# Interface substitutions in a nanobody designed against a CdiI immunity protein domain

The starting design is a 118-residue nanobody that sits on a largely helical surface of its target, a CdiI immunity protein domain-containing protein.

Target: MSQVQRREAVYDLIQLRCPLQEALARLSTFEWPSQEELATAFARDIGHALDEFWAGKISADDLCVWAEELQGREDIALNPEDRDFLADALFQLSTPEICGPADEVALALRVRLT

Starting design: QVQLQESGGGLVQPGGSLRLSCAASGFISRKNLLSWVRQAPGEGREWVSSIVVKYDKTYYADSVKGRFTIARDNVKNTLYLLMDSLKSDDTAVYYCARRDAREPTESWGQGTQVTVSS

Folding the sequences together gives this model.
């Protein structure tokens, strides 16, 4: 499979261009692990995911899984200028048992994005 | 799959230090979140510290920040918790835990007892 097809599937995940489960299913068809970072996540991608959660388009569990995937995937880089914010946001969103319920974490992160 | 074994607990005086170890029987992936969690008698489990392996980012509960240090040794496949300035409130069984996004459940160790008493 081509790197172009893989890169587009990674961006489907990062940007929630399709339902989360469809993005994950497509990504499962590629050999793991990747030898290179194919896509970059930005602070605006956190903002979009929070908007989707707030609108009820993705559940709290979906937001947690999304954050776990972005944190864990080797083919996703964090934008260097936002790396600390992105790493912290993904940690908080993926660990509601540590950092609190998704709605409280999402509110706090939205303020930091403003 | 991955089995975890904690060690290094014991009895210490207030202000003392201990180093806890968590040996993993399987490979620790860069995708993993590794954590220390503690449970005092009659209480629920309390998160202590985590390390996100991919970014080597460490996180601490406010109650231990500045006193505890989480560290990892890739060669020995071992997670550490370095505990300084111990207080009686730190008395608990300490567990290490491993989370992998690809797995539905966390792996836990059996725990090691830390007792801080004069």
């Amino acid at each position: 499979m081509s790197q172009v097809q893989r890169r587009e599937a990674v961006y489907d995940l990062i940007q929630l261009r399709c339902p989360l489960q469809e993005a994950l299913a497509r990504l499962s068809t590629f050999e793991w692990p990747s030898q290179e970072e194919l896509a970059t996540a930005f602070a605006r991608d956190i903002g979009h995911a929070l908007d989707e959660f707030w609108a009820g388009k993705i559940s709290a569990d979906d937001l947690c899984v999304w954050a776990e995937e972005l944190q864990g995937r080797e083919d996703i880089a964090l934008n260097p200028e936002d790396r600390d914010f992105l790493a912290d946001a993904l940690f908080q969103l993926s660990t509601p048992e540590i950092c609190g319920p998704a709605d409280e974490v999402a509110l706090a992160l939205r303020v930091r994005l403003t | 799959q991955v089995q975890l074994q904690e060690s290094g607990g014991g009895l210490v005086q207030p202000g003392g230090s201990l180093r806890l170890s968590c040996a993993a029987s399987g490979f620790i992936s860069r995708k993993n979140l590794l954590s220390w969690v503690r449970q005092a008698p009659g209480e629920g489990r309390e998160w202590v510290s985590s390390i996100v392996v991919k970014y080597d980012k460490t996180y601490y509960a406010d109650s231990v920040k500045g006193r505890f240090t989480i560290a990892r040794d890739n060669v020995k496949n071992t997670l550490y918790l370095l505990m300084d300035s111990l207080k009686s409130d730190d008395t608990a069984v300490y567990y290490c835990a491993r989370r992998d996004a690809r797995e539905p459940t966390e792996s836990w160790g059996q725990g090691t007892q830390v007792t801080v008493s004069s």

Numbering is sequential along each chain and follows no antibody scheme; residues belong to the binder unless marked as the target's. All structures and outcomes here come from computation, not experiment.

Leu33 of CDR1 and Ser50 and Tyr59 of CDR2 gather around target Phe91, while framework Trp47 rests on target Ile98. Lys57 of CDR2 forms salt bridges with target Asp84 and Asp88, as Arg99 of CDR3 does with target Glu68 and Glu97. Tyr55 lies against target Leu78, and Lys31 against target Trp32 and Gly72. Each step modifies the best design so far, and only improvements are carried forward.

## Step 1

With lysine in place of Arg30, glutamine in place of Lys57 and asparagine in place of Arg99, the complex is predicted to be much less stable. No reliable pose emerges. Arg30 only grazes target Glu74, so neutralizing the salt-bridging Lys57 and Arg99 seems the likelier cause, though no substitution is isolated.

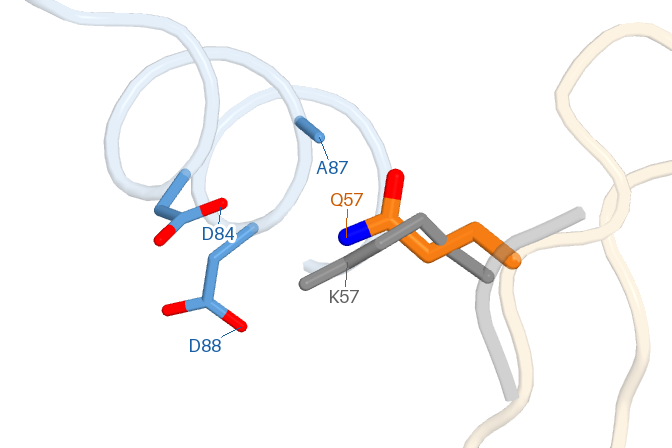
Glutamine in place of Lys57 (old side chain gray, new orange), with target Asp84, Ala87 and Asp88 in blue. Dashes in these pictures mark polar contacts in a single prediction; the discussion ignores those that don't recur across predictions.

## Step 2

Introducing aspartate in place of Ser50, leucine in place of Tyr55 and tyrosine in place of Arg99 severely impairs predicted binding. The binder's placement becomes uncertain. A carboxylate beside target Phe91, a smaller side chain at target Leu78 and the loss of Arg99's charge could each contribute.

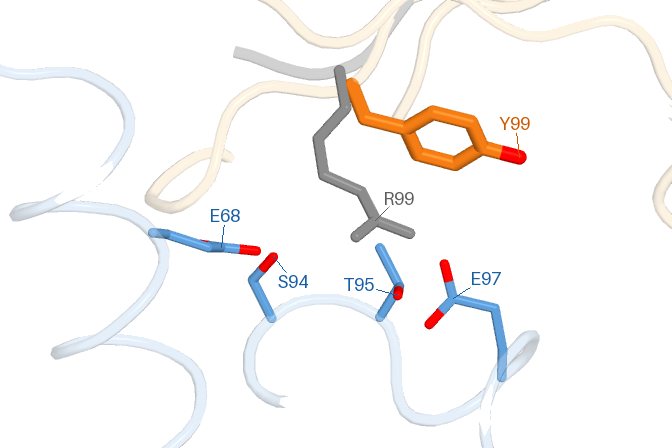
Tyrosine in place of Arg99, overlaid on the earlier pose, with target Glu68, Ser94 and Glu97.

## Step 3

With tyrosine in place of Lys31 and histidine in place of Arg99, predicted binding resembles that of the starting design. Tyr31 makes no lasting contact, and His99 only brushes target Glu68, giving up arginine's salt bridges and its hydrogen bond to the target Ser94 backbone. The contacts do not explain why these losses are tolerated.

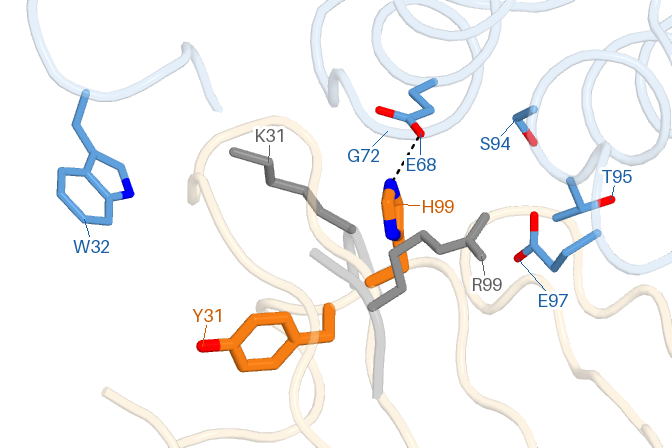
Histidine in place of Arg99 and tyrosine in place of Lys31, with target Trp32, Glu68 and Glu97.

## Step 4

Tyrosine in place of Leu33 appears to hurt predicted binding. It keeps leucine's contact with target Phe91, reaches target Thr95 and hydrogen-bonds to target Glu97, but Arg99 loses its bond to the target Ser94 backbone. Despite its added contacts, the larger, more polar side chain may crowd a site that leucine fits.

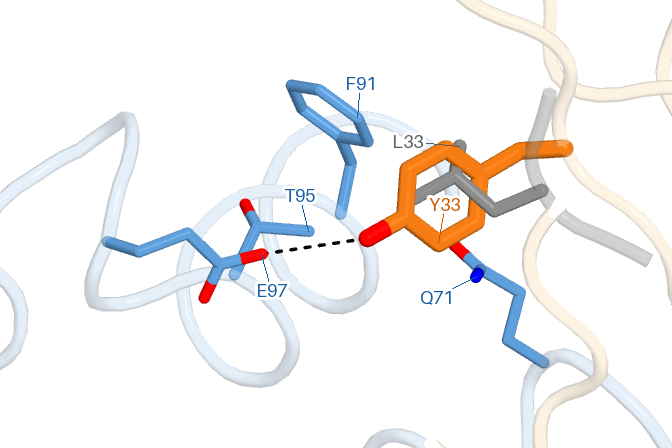
Tyrosine in place of Leu33, with target Phe91, Thr95 and Glu97.

## Step 5

The variant with lysine in place of Tyr59 is predicted to be a far weaker binder. It has no dependable pose. Tyrosine both hydrogen-bonds to target Asp88 and lies against target Phe91, and a charge complementary to the aspartate apparently cannot replace that combination of hydroxyl and ring.

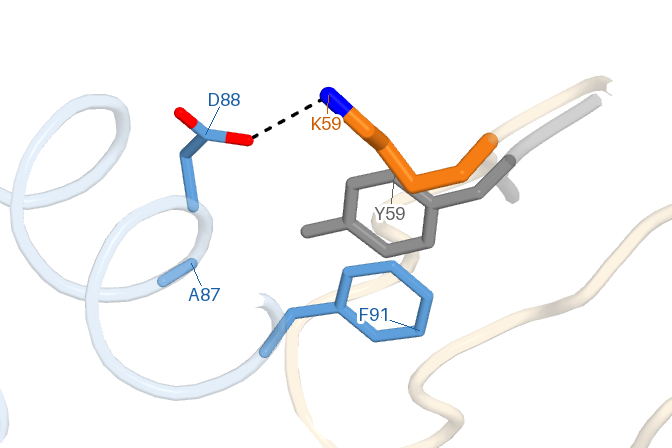
Lysine in place of Tyr59, with target Ala87, Asp88 and Phe91.

## Step 6

With serine in place of Val52, arginine in place of Lys57 and arginine in place of Pro104, the modelled complex is much less stable. Its geometry is unresolved. Pro104 has no steady contact to lose, whereas serine may forfeit valine's packing against target Gln71, and arginine may fit target Asp84 and Asp88 less well than lysine.

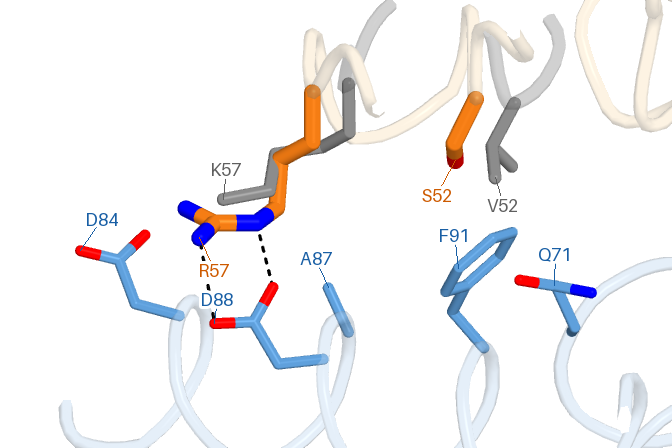
Arginine in place of Lys57 and serine in place of Val52, with target Gln71, Asp84 and Asp88.

## Step 7

Introducing glutamate in place of Lys54, tryptophan in place of Tyr55 and lysine in place of Arg99 boosts predicted binding. All three are carried forward.

Trp55 spans target Leu78 and Arg83, where tyrosine meets only the leucine. Glu54 gives up hydrogen bonds to the target backbone at Arg73 and Ile76 and sits near the like-charged target Glu37, while Lys31 gains contacts with target Gln71, Glu74 and Ile76. Lys99 keeps only the salt bridge to target Glu68, which Ala101 no longer touches. The broader indole and the repositioned Lys31 plausibly outweigh the losses, but the credit belongs to the combination.

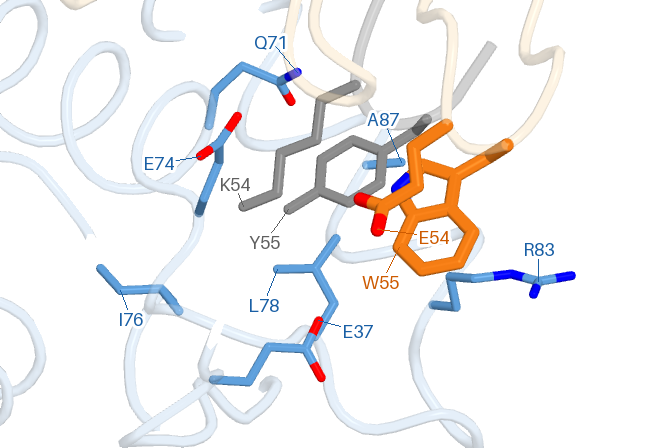
Tryptophan in place of Tyr55 and glutamate in place of Lys54, with target Glu37, Leu78 and Arg83.

## Step 8

With tyrosine in place of Lys31 and isoleucine in place of Arg102, predicted binding falls far behind that of the best design so far. No clear pose remains. Beforehand, Lys31 runs along target Gln71 to Glu74, and Arg102 touches target Trp32 and pairs with target Glu74. Removing both positive charges may release this target loop.

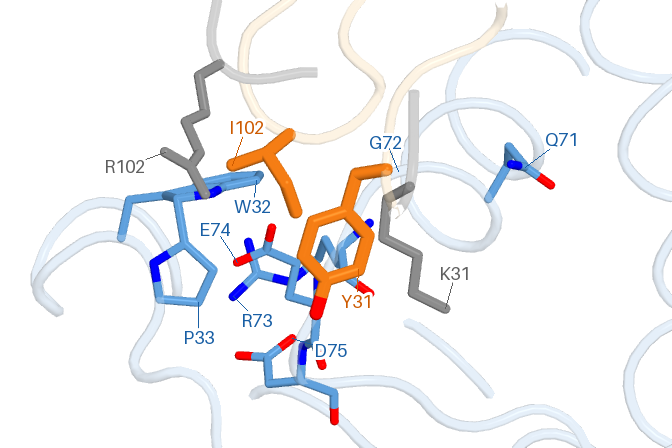
Tyrosine in place of Lys31 and isoleucine in place of Arg102, overlaid on the earlier pose, with target Trp32 and Glu74.

## Step 9

Phenylalanine in place of Ala101 seems not to matter for predicted binding. This CDR3 position trades target Trp32 and Gly72 for target Gln71. Glu54 is no longer close to target Glu37, but Lys31 loses its bond to the target Ile76 backbone, so gains and losses may cancel.

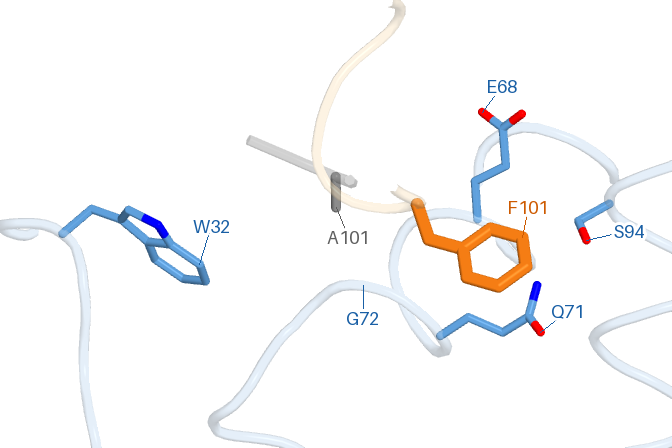
Phenylalanine in place of Ala101, with target Trp32, Gln71 and Gly72.

## Step 10

The variant with arginine in place of Tyr59 and threonine in place of Arg102 is expected to bind far more weakly. It cannot be placed reliably. As in step 5, a cation replaces the ring beside target Phe91, and losing Arg102's salt bridge to target Glu74 may add to the cost.

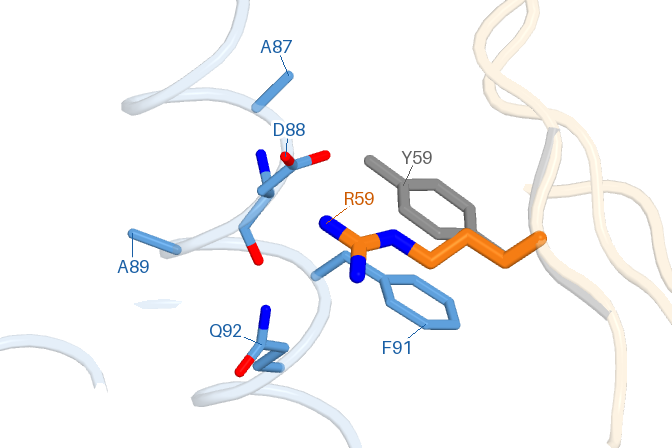
Arginine in place of Tyr59, overlaid on the earlier pose, with target Asp88 and Phe91.

## Step 11

With threonine in place of Val52, the computed complex is about equally stable. Valine now only skims target Gln71, and the similarly shaped threonine makes no persistent contact, so little appears to be at stake.

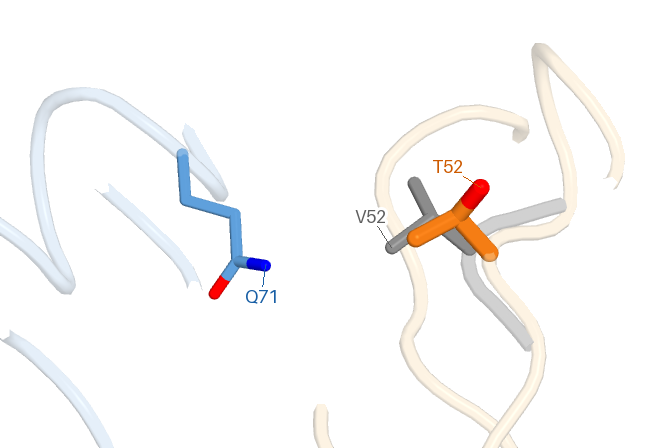
Threonine in place of Val52, with target Gln71.

## Step 12

Introduced into the best design so far, threonine in place of Trp55 sharply impairs predicted binding. Threonine still touches target Arg83 but no longer reaches target Leu78, and Lys31 loses its backbone hydrogen bond to target Gln71. This single substitution suggests that the patch needs a broad nonpolar surface to cover it.

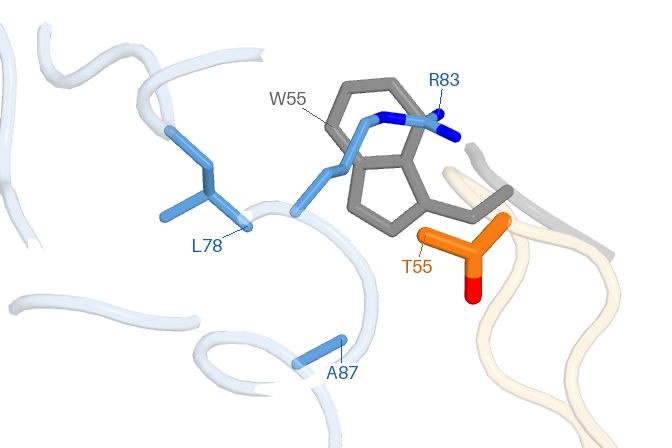
Threonine in place of Trp55, with target Leu78, Arg83 and Ala87.

## Step 13

With glutamine in place of Arg30 and histidine in place of Lys31, predicted binding trails the best design so far by a wide margin. The pose becomes indeterminate. Glutamine cannot reproduce Arg30's salt bridge to target Glu37, and the shorter, mostly neutral histidine may miss the target Ile76 backbone; their effects cannot be separated.

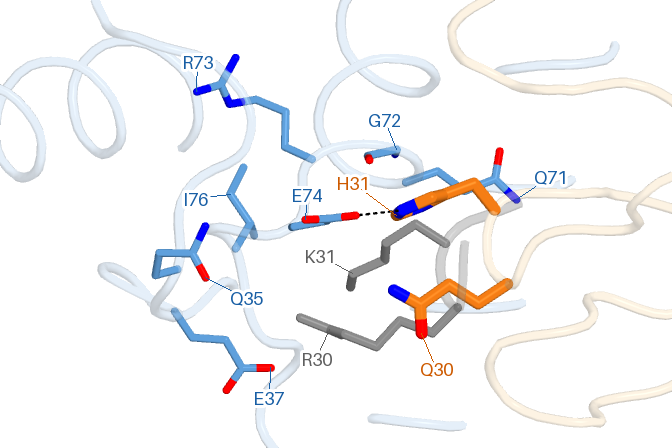
Histidine in place of Lys31 and glutamine in place of Arg30, with target Glu37, Glu74 and Ile76.

## Step 14

Lysine in place of Glu54, together with isoleucine in place of Arg102, appears to hurt predicted binding. The pose shifts. Lys54 regains its bonds to the target backbone at Arg73 and Ile76, and Trp55 and Lys99 add contacts, but Ile102 leaves target Trp32 and Glu74, and Lys31 loses its hold on target Gln71, Glu74 and Ile76. Lys31 and Lys54 may compete for the same stretch of backbone.

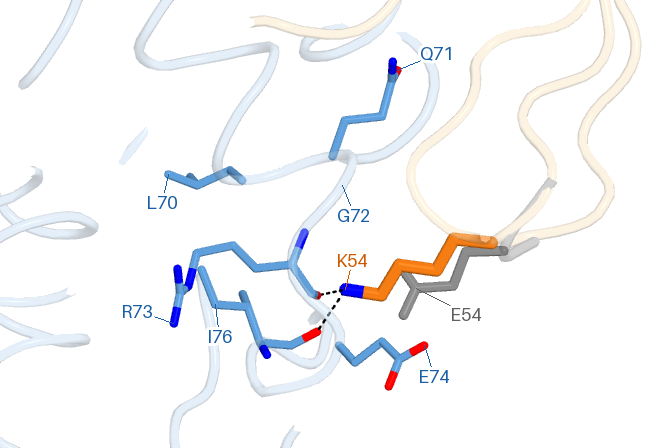
Lysine in place of Glu54, the earlier binder overlaid on the new pose, with target Arg73 and Ile76.

## Step 15

The variant with tyrosine in place of Leu33 and serine in place of Glu54 is a much weaker predicted binder. No trustworthy pose results. Serine should ease repulsion from target Glu37, yet it does not offset the tyrosine beside target Phe91, already unfavorable in step 4. The size of the loss is unexplained.

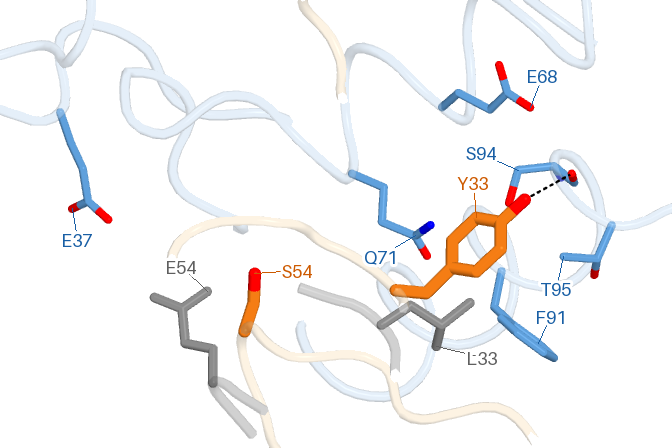
Tyrosine in place of Leu33 and serine in place of Glu54, with target Glu37 and Phe91.

## Step 16

With glutamate in place of Lys31, serine in place of Tyr59 and valine in place of Ala101, the modelled complex is far less stable. Its arrangement is uncertain. Glu31 may repel target Glu74, serine offers target Phe91 no ring, and valine adds bulk near target Gly72.

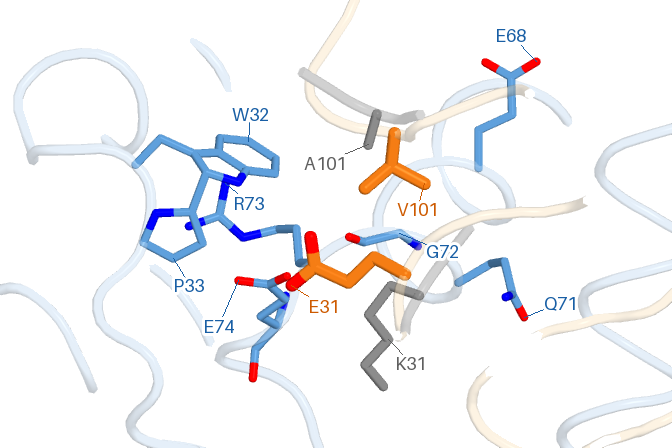
Glutamate in place of Lys31 and valine in place of Ala101, overlaid on the earlier pose, with target Trp32, Gly72 and Glu74.

## Step 17

Introducing arginine in place of Pro104 strengthens predicted binding, and the substitution is carried forward. Where proline makes no sustained contact, arginine forms salt bridges with target Asp61 and Glu68 and rests against target Val65. Lys99 gains a bridge to target Glu97, although Ser50 and Ala101 lose some packing. The long cation probably extends CDR3 onto an acidic surface, which suggests that the loss in step 6 arises from the accompanying substitutions or the earlier background.

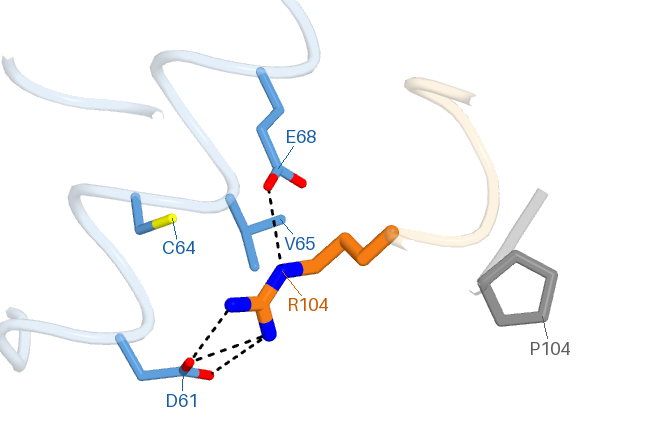
Arginine in place of Pro104, the earlier binder overlaid on the new pose, with target Asp61, Val65 and Glu68.

## Step 18

With aspartate in place of Ser50, histidine in place of Tyr59 and lysine in place of Arg104, predicted binding lags far behind the best design so far. No definite pose emerges. Lysine preserves the charge, so suspicion falls more on the carboxylate near target Phe91 and on histidine's shorter reach toward target Asp88, though neither is tested alone.

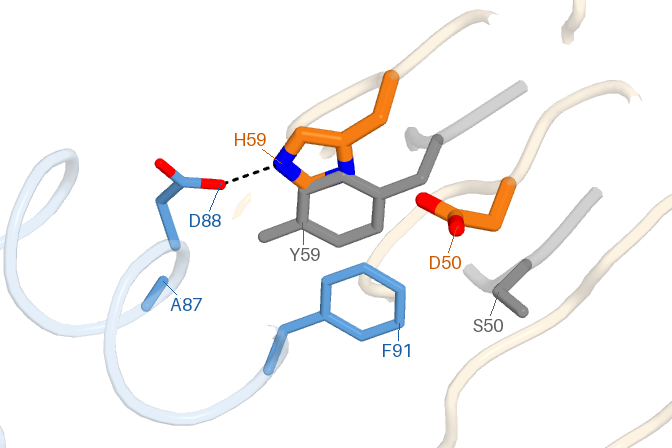
Histidine in place of Tyr59 and aspartate in place of Ser50, with target Asp88 and Phe91.

## Step 19

Arginine in place of Lys99, together with phenylalanine in place of Ala101, appears to help predicted binding, and both are kept. Arg99 retains only the salt bridge to target Glu97. Phe101 leaves target Gly72 and covers target Glu68, Gln71 and Ser94, partly taking over lysine's partners, while Lys31 sheds some contacts. Because phenylalanine alone is neutral in step 9, any benefit from its ring may depend on Arg99 or Arg104.

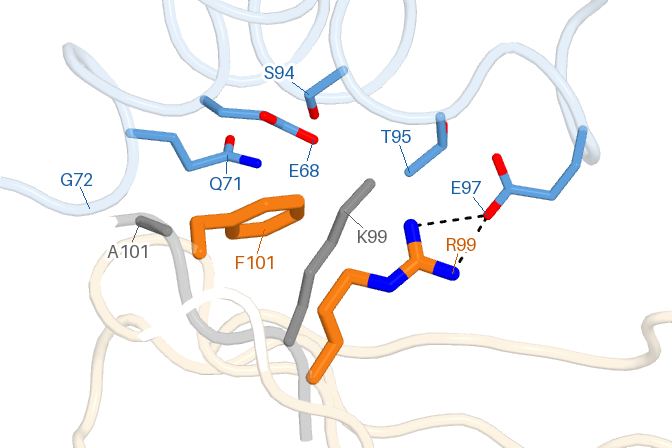
Phenylalanine in place of Ala101 and arginine in place of Lys99, with target Glu68, Gln71, Ser94 and Glu97.

## The final design and what the target favors

The design from step 19 is the best overall, with a confidently modelled interface and far stronger predicted binding than the start. It differs from the start by Glu54, Trp55, Phe101 and Arg104.

Final design: QVQLQESGGGLVQPGGSLRLSCAASGFISRKNLLSWVRQAPGEGREWVSSIVVEWDKTYYADSVKGRFTIARDNVKNTLYLLMDSLKSDDTAVYYCARRDFRERTESWGQGTQVTVSS

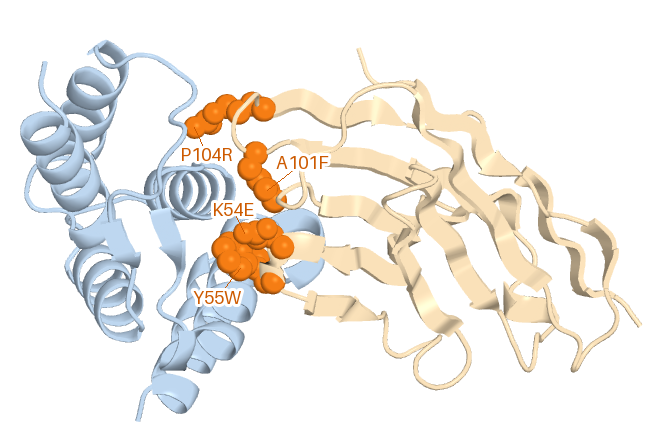
The final complex, with the target pale blue, the binder pale orange and side chains that differ from the start as orange spheres.

The predictions favor well-fitted nonpolar contacts flanked by positive charge. Leu33 and Tyr59 meet target Phe91, with the tyrosine also bonding to target Asp88, and Trp47, never varied, covers target Ile98. Position 55 calls for a large aromatic over target Leu78 and Arg83, while phenylalanine suits position 101 alongside Arg99 and Arg104.

Long basic side chains match the target's acidic helices: Lys57 at target Asp88, Arg99 at target Glu97, and Arg104, the one isolated improvement, now at target Glu68 and Glu69. Position 99 has some latitude, accepting lysine or histidine in certain combinations. Lys31 and Arg102 hold the target loop around Arg73. Glu54 is accommodated despite nearby target Glu37, but its own contribution is unknown.

The predictions argue against tyrosine at binder position 33, a small side chain at 55 and replacing Tyr59. On the weaker evidence of combined substitutions, they also disfavor aspartate at 50, replacing Lys57 and removing several positive charges at once from positions 30, 31 and 102.